Designing a minibinder against a Bacillota nucleotidyltransferase substrate binding protein like protein

The chemical problem at this site is to cover nonpolar side chains that lie among charged and polar ones, on a surface of helices and loops. Burying the former is generally favorable, while taking water away from the latter has a cost unless they find new partners. The target is a nucleotidyltransferase substrate binding protein like protein from Bacillota, possibly a single domain of it, and the binder has 81 residues.

Target sequence: MNNRDFQIISKIFKEIEVVEDLIVGFNLEKFSSDERTKRAVCMTIINIGELTKSLTEDFKDAYNNIPWKSIAGMRDITAHKYQTLKVGDVWVTILNDIPKLKVQLNEILKDVLD

Starting binder sequence: SRSLRELARDALDALEFSGADSPRARRIKERLREIIERPSDEEIKRELEEALDEILEGVPFDFSIFREGFARIREEVIAYQ

Here is the predicted structure of the unmutated complex.
């Protein structure tokens, strides 16, 4: 893994931690009514997808169990379809899907440190 | 409110953004491109409902945001007019 790919993975991991911090103590009702938090979460999802687009192809091939195209696509749907994006769909994604991605990224970061 | 043609375009965009690239996903994308060009709302509505059913039944997604988006488009198509 080159240093740039490692920096990108570290940045993605930090963006996930930002999402977790933003929603501490939230439920769907509170999230739905909190415009500042919704916007911050959506920007963070966009950042994750944008960072993913900067990874080298060699790196993505080495960790092909991670759905890199779909992660990048979250940026596209969030940025381009924001007007039709339902807050409940974002909420389910944060609760169910993002933690799985976090585990996968942590495994990469542990590999590099070994 | 969105037109049927706009809903078909949104479905195509969402499928492209999802990264789905199986032979089934590719065929559904081609169908959606054809559906967008249909001259009548009745043809668009019927064919789009079928395509959305096939997406929801047969295309796996890694993130809930994609699958839930198709479910909402389907609800709008069913409710159209």

All structures and outcomes here are computed predictions, plausible but untested by measurement.

At the start, binder helix 1 lies against target S70, D76, I77, H80 and K81. Binder loop residues D62 and F63 sit by target P67 and S70, and binder helix 4 extends across target M74 and I77 toward K86 and D89. Each design makes one substitution in the template, meaning the best binder so far. Substitutions always refer to the binder.

The F63L variant is predicted to bind less well than the template. In the binder's loop, phenylalanine touches target P67, S70, I71, M74 and D97. The smaller leucine keeps most of these neighbors but falls short of P67, and hydrogen bonds disappear between binder D62 and target S70 and between the binder's I65 backbone and target T93. The ring may help seat the surrounding segment. F63 stays.

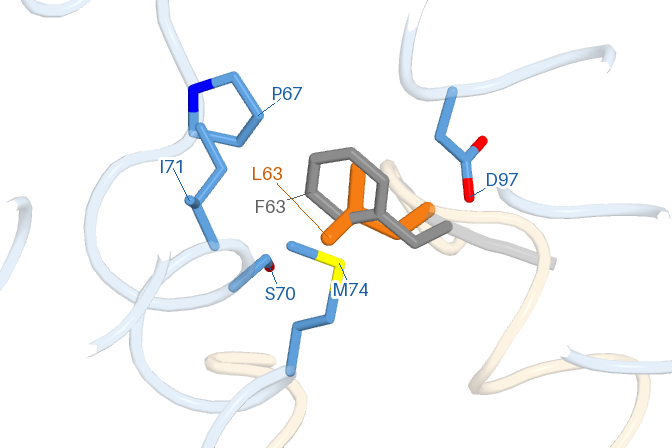
F63L beside target P67, S70, I71, M74 and D97, with the old side chain in gray, the new one in orange and target residues in blue. Dashes in these pictures mark polar contacts in a single prediction; the discussion ignores those that don't recur across predictions.

The model suggests that R72Y, in helix 4, leaves affinity lower than before. Arginine lies against target K86 and forms a salt bridge with target D89. Tyrosine gives up both for a contact with target T84. A neutral ring probably cannot make up for the lost charge pair, and the template keeps R72.

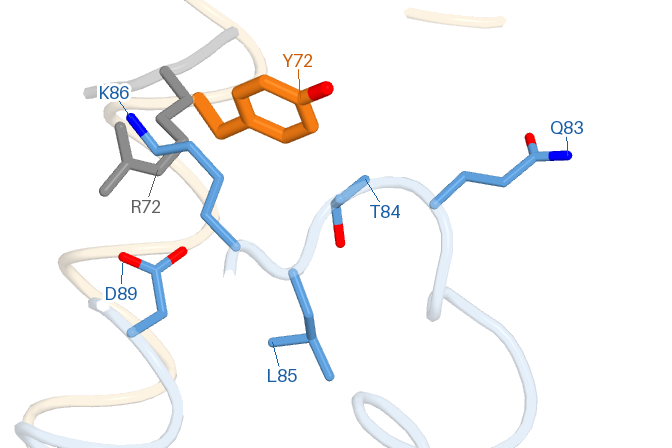
R72Y with target T84, L85, K86 and D89.

Set against the template, F17Y in helix 1 is equivalent in predicted binding. Phenylalanine rests on target D76, I77 and H80, while tyrosine meets only D76 and I77. The added hydroxyl finds no hydrogen bond across the interface, and the H80 contact appears to matter little. With nothing gained, F17 remains.

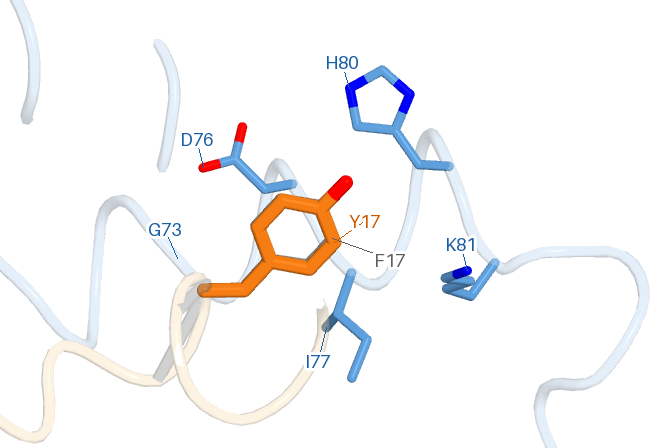
F17Y near target D76, I77 and H80.

The G69F variant outperforms the template in modelled binding. Glycine in helix 4 has no side chain and only grazes target D89. Phenylalanine reaches target I77, K81, T84 and L85, where a helix gives way to a loop. Binder R2 also gains a hydrogen bond to target T84, and binder D10 settles against target K81. The likely benefit is burial of nonpolar surface that glycine leaves uncovered, and replacing glycine may also steady the helix. This design becomes the template.

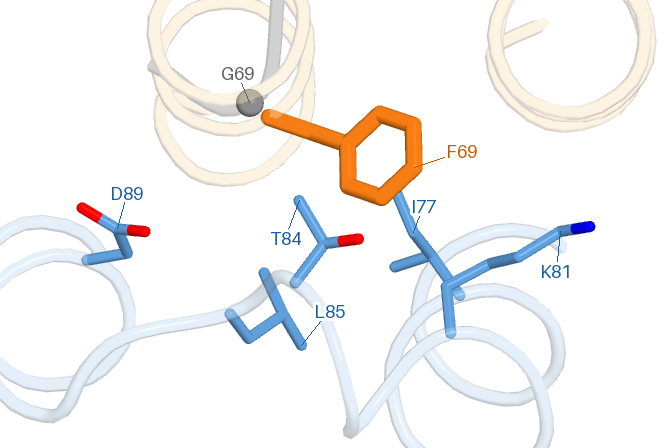
G69F among target I77, K81, T84, L85 and D89.

The model puts affinity lower after I73F, a turn farther along helix 4. Isoleucine and phenylalanine both touch target T84. Binder R72 trades its packing against T84 for a hydrogen bond to that residue's backbone, while binder F17 and S64 gain contacts with target K81 and V92, respectively. These changes do not explain the decline. I73 is retained.

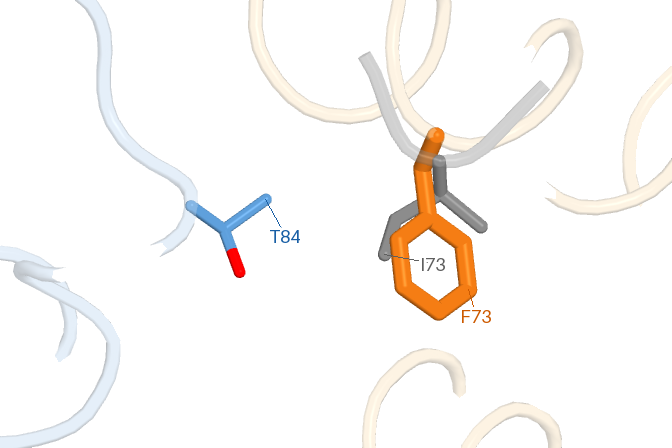
I73F next to target T84.

Compared with the template, F63H is predicted to bind more weakly. Histidine keeps the loop's contacts with target P67, S70, I71, M74 and D97 and adds a hydrogen bond to S70. Other contacts appear too, including a hydrogen bond from binder S64 to target N96. As with leucine, however, binder D62 and I65 lose their hydrogen bonds to target S70 and T93. A large nonpolar ring seems to suit this patch better than a smaller polar one, so F63 stays.

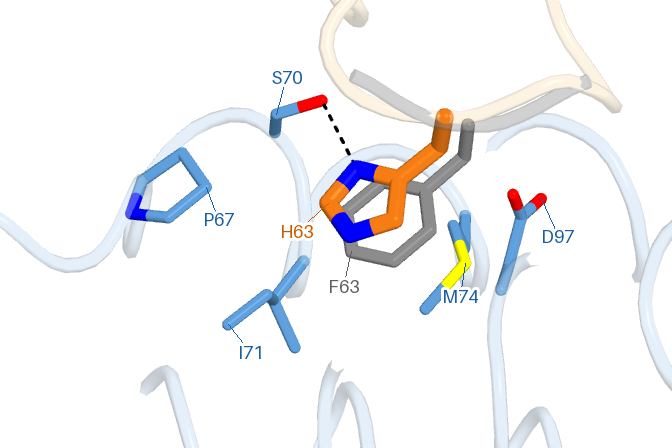
F63H with target P67, S70, I71, M74 and D97.

The F17H variant's computed binding parallels that of the template. Histidine stays against target D76 but leaves target I77. Elsewhere, the backbone of binder I65 switches its hydrogen bond from target T93 to D97, and that of binder D62 gains one to target K100. Either these shifts compensate, or covering I77 from position 17 is worth little. The template is unchanged.

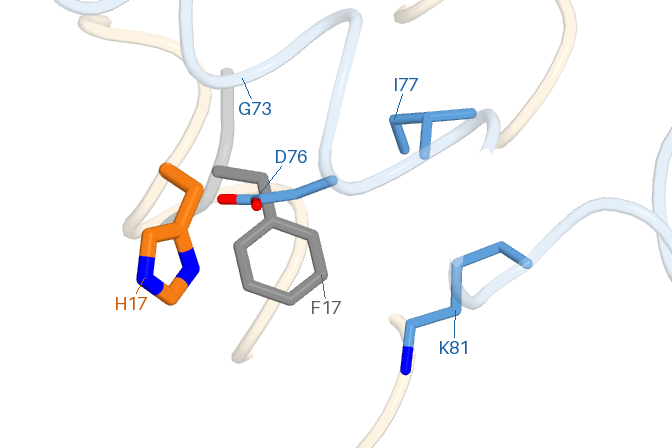
F17H near target G73, D76, I77 and K81.

According to the model, F69L lowers affinity. Leucine touches target I77, K81, T84 and L85 just as phenylalanine does, so the contacts alone do not account for the result. A flat ring may fit this surface more closely than a branched side chain. F69 is kept.

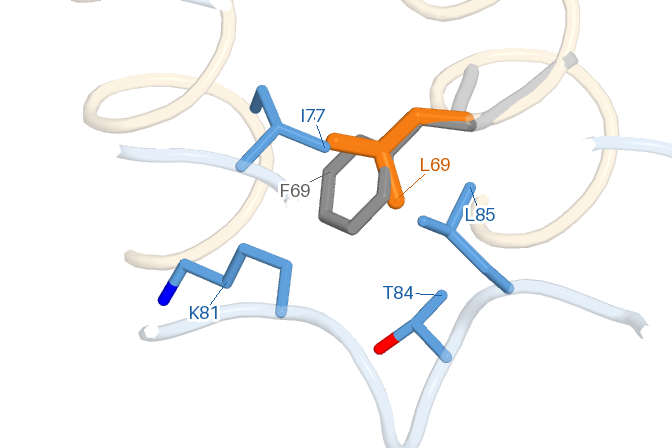
F69L against target I77, K81, T84 and L85.

F69H and the template come out about equal in predicted binding. Histidine holds on to target I77 and K81 but loses T84 and L85. Target T84 also loses its hydrogen bond with binder R2 and its contact with binder R72, while binder F17 gains target H80. That histidine holds level with less reach, where leucine does not, suggests that ring shape matters more here than hydrophobicity alone. Phenylalanine remains in the template.

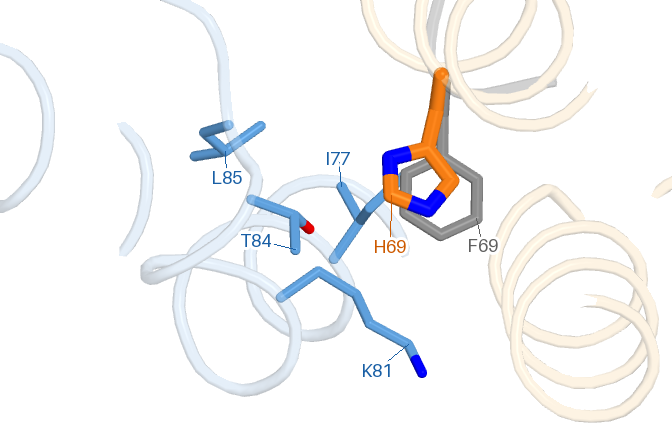
F69H beside target I77, K81, T84 and L85.

The F17N variant is expected to bind about as well as the template. Asparagine replaces the ring's contacts with target D76 and I77 by a hydrogen bond to D76. Among other shifts, the backbone of binder E16 bonds to target K69, and binder D13 loses its salt bridge with target K81. With tyrosine, histidine and asparagine all tolerated, position 17 appears to have little preference. F17 carries forward.

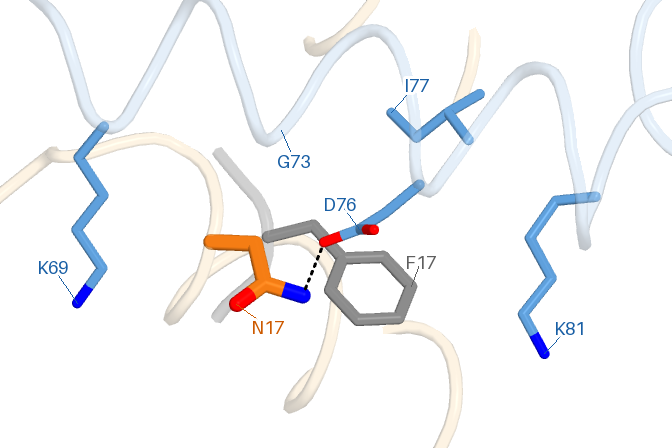
F17N with target K69, D76, I77 and K81.

The model suggests that F66Y, in helix 4, leaves affinity higher than before. Tyrosine preserves the ring's contacts with target S70, G73, M74 and I77 and adds hydrogen bonds to the target backbone at S70, G73 and M74. Binder I65 gains a contact with target M74, and binder F17 with target K81, though binder D62 loses its hydrogen bond to target S70. Glycine leaves a helix backbone accessible, which probably lets the hydroxyl find partners while the ring stays seated. This design is the new template, carrying G69F and F66Y.

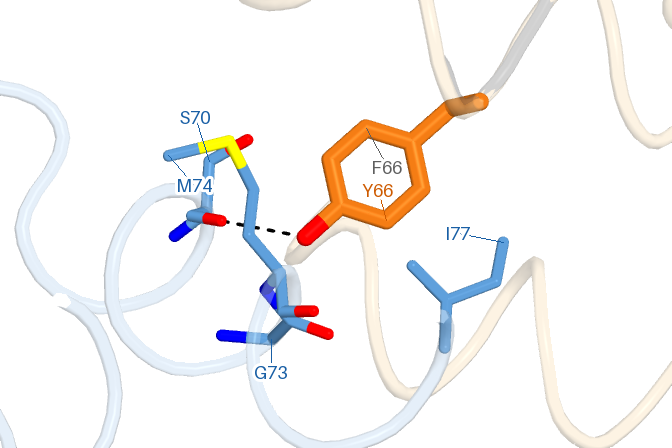
F66Y along target S70, G73, M74 and I77.

Relative to the template, D62L is far weaker in predicted binding. The loop aspartate touches target P67 and S70, whereas leucine touches only P67. That loss seems too small to explain so large a decline, especially as D62 has no hydrogen bond to S70 in this template. Aspartate might help shape the loop leading into helix 4, though the contacts do not establish this. D62 stays.

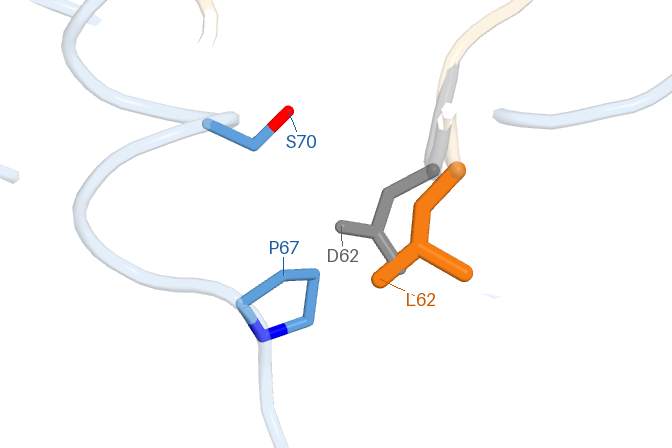
D62L next to target P67 and S70.

The F69E variant's modelled binding falls far below the template's. Glutamate retains target I77 but loses K81, T84 and L85, and it forms no salt bridge with the lysine. Binder R2 loses its hydrogen bond to target T84, and binder D10 and D13 no longer press against target K81. Removing the ring and placing a charge beside nonpolar surface are both plausible costs. F69 is retained.

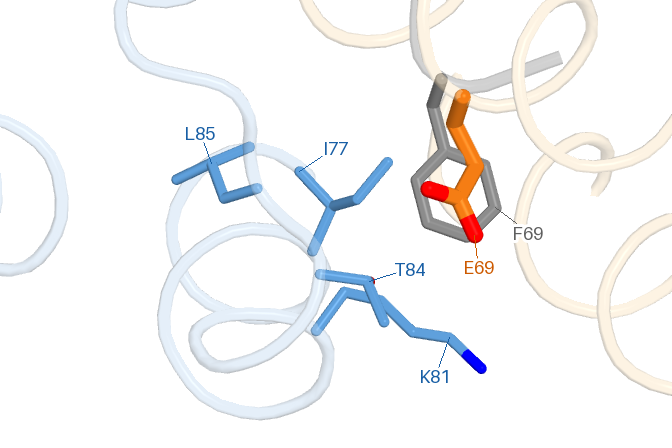
F69E among target I77, K81, T84 and L85.

In the model, D10F in helix 1 raises affinity. Aspartate touches target K81 and forms a salt bridge with it, while phenylalanine lies against target Y82 instead. Its neighbors follow: binder D13 leaves its own salt bridge with K81 to touch and hydrogen bond with Y82, binder F17 also leaves K81, and binder R2 bonds to the Y82 backbone. Aromatic contact and hydrogen bonds around the tyrosine may be worth more than salt bridges that compete with water. D10F joins G69F and F66Y in the template.

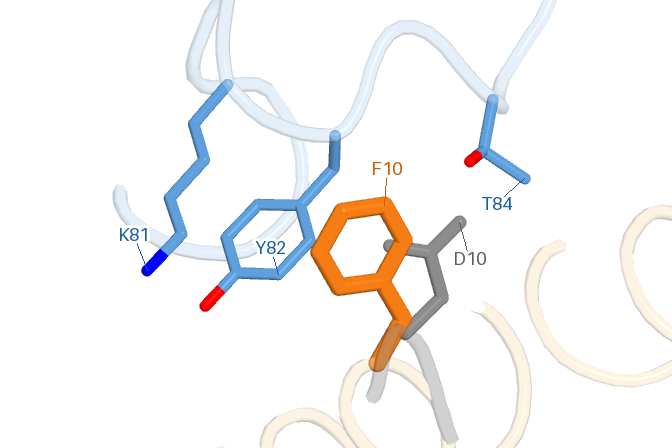
D10F with target K81, Y82 and T84.

Against this updated template, F63L gives weaker predicted binding. Phenylalanine now reaches target T93 as well as P67, and leucine loses both while keeping target S70, I71, M74 and D97. Binder I65 and Y66 also lose their packing against target M74. The same result in a different background supports the inference that the full ring helps position its neighbors. F63 stays.

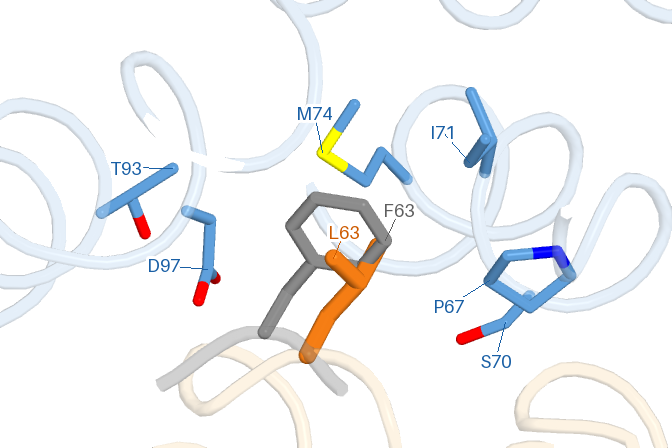
F63L beside target P67, S70, I71, M74, T93 and D97.

The R72E variant underperforms the template in computed binding. Arginine touches target T84 and K86 and pairs with target D89, despite the like charge of K86 nearby. Glutamate exchanges all of this for a salt bridge with target K81. Binder F10 shifts from target Y82 to T84, and binder R2 loses its hydrogen bonds to both. As with tyrosine at this position, losing the D89 pairing is a likely cause, perhaps compounded here by the disturbance around Y82. R72 is kept.

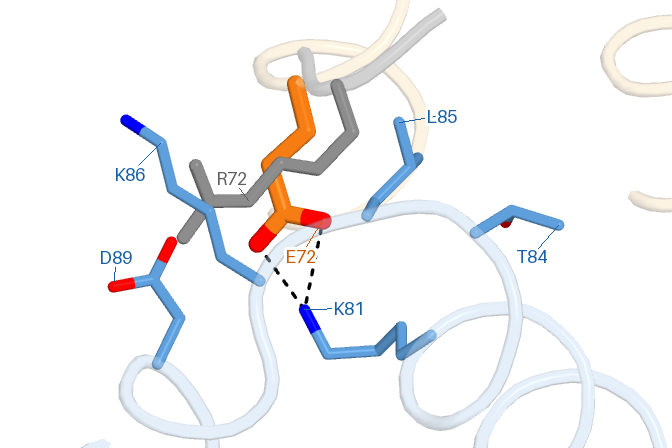
R72E near target K81, T84, K86 and D89.

The model suggests that Y66E leaves affinity far lower than before. Tyrosine covers target S70, G73, M74 and I77 and bonds to the backbone of S70 and M74. With glutamate, the model cannot place the binder reliably, so there are no new contacts to interpret. A carboxylate would presumably lose the ring's packing and be unable to donate a hydrogen bond to backbone carbonyls. Y66 remains.

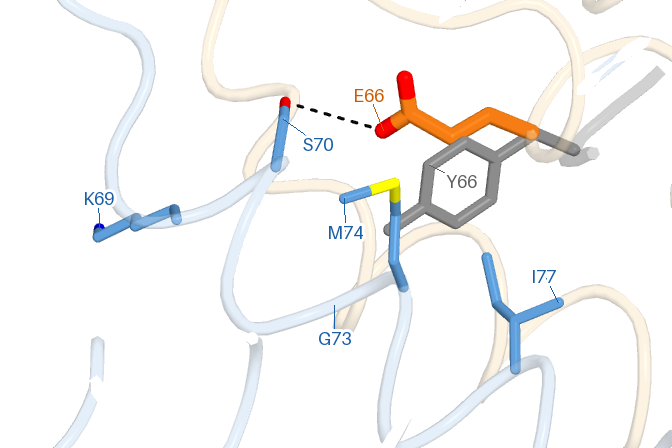
Y66E with target S70, G73, M74 and I77.

The best design overall carries D10F, F66Y and G69F. It is predicted to bind far better than the starting binder, and its interface is modelled with confidence.

Final binder sequence: SRSLRELARFALDALEFSGADSPRARRIKERLREIIERPSDEEIKRELEEALDEILEGVPFDFSIYREFFARIREEVIAYQ

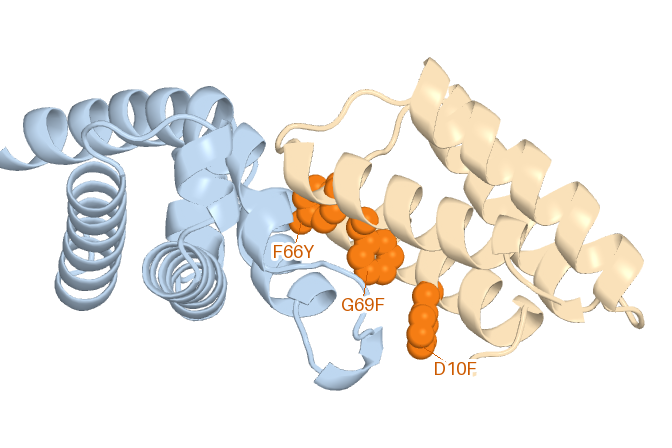
The whole final complex, with the target in pale blue, the binder in pale orange and the side chains introduced by D10F, F66Y and G69F as orange spheres.

The predictions favor a binder that lays aromatic rings across this site. Binder position 63 does best with phenylalanine, against target P67, I71 and M74. Position 66 favors tyrosine, which covers target G73 and I77 while bonding to the helix backbone. Position 69 favors a flat ring near target I77, with phenylalanine and histidine about equal. At position 10, phenylalanine against target Y82 is preferred to aspartate paired with target K81.

Around these rings, the predictions favor keeping aspartate at binder position 62, isoleucine at 73, and arginine at 72 opposite target D89. Binder R2, D13, S64 and I65 supply hydrogen bonds, but their own preferences are untested. Position 17 accepts every replacement tried and looks like the freest place to vary. The substitutions to avoid are smaller side chains at 63, leucine or glycine at 69, tyrosine or glutamate at 72, and phenylalanine at 73, with the largest predicted losses coming from leucine at 62 and from glutamate in place of the ring at 66 or 69.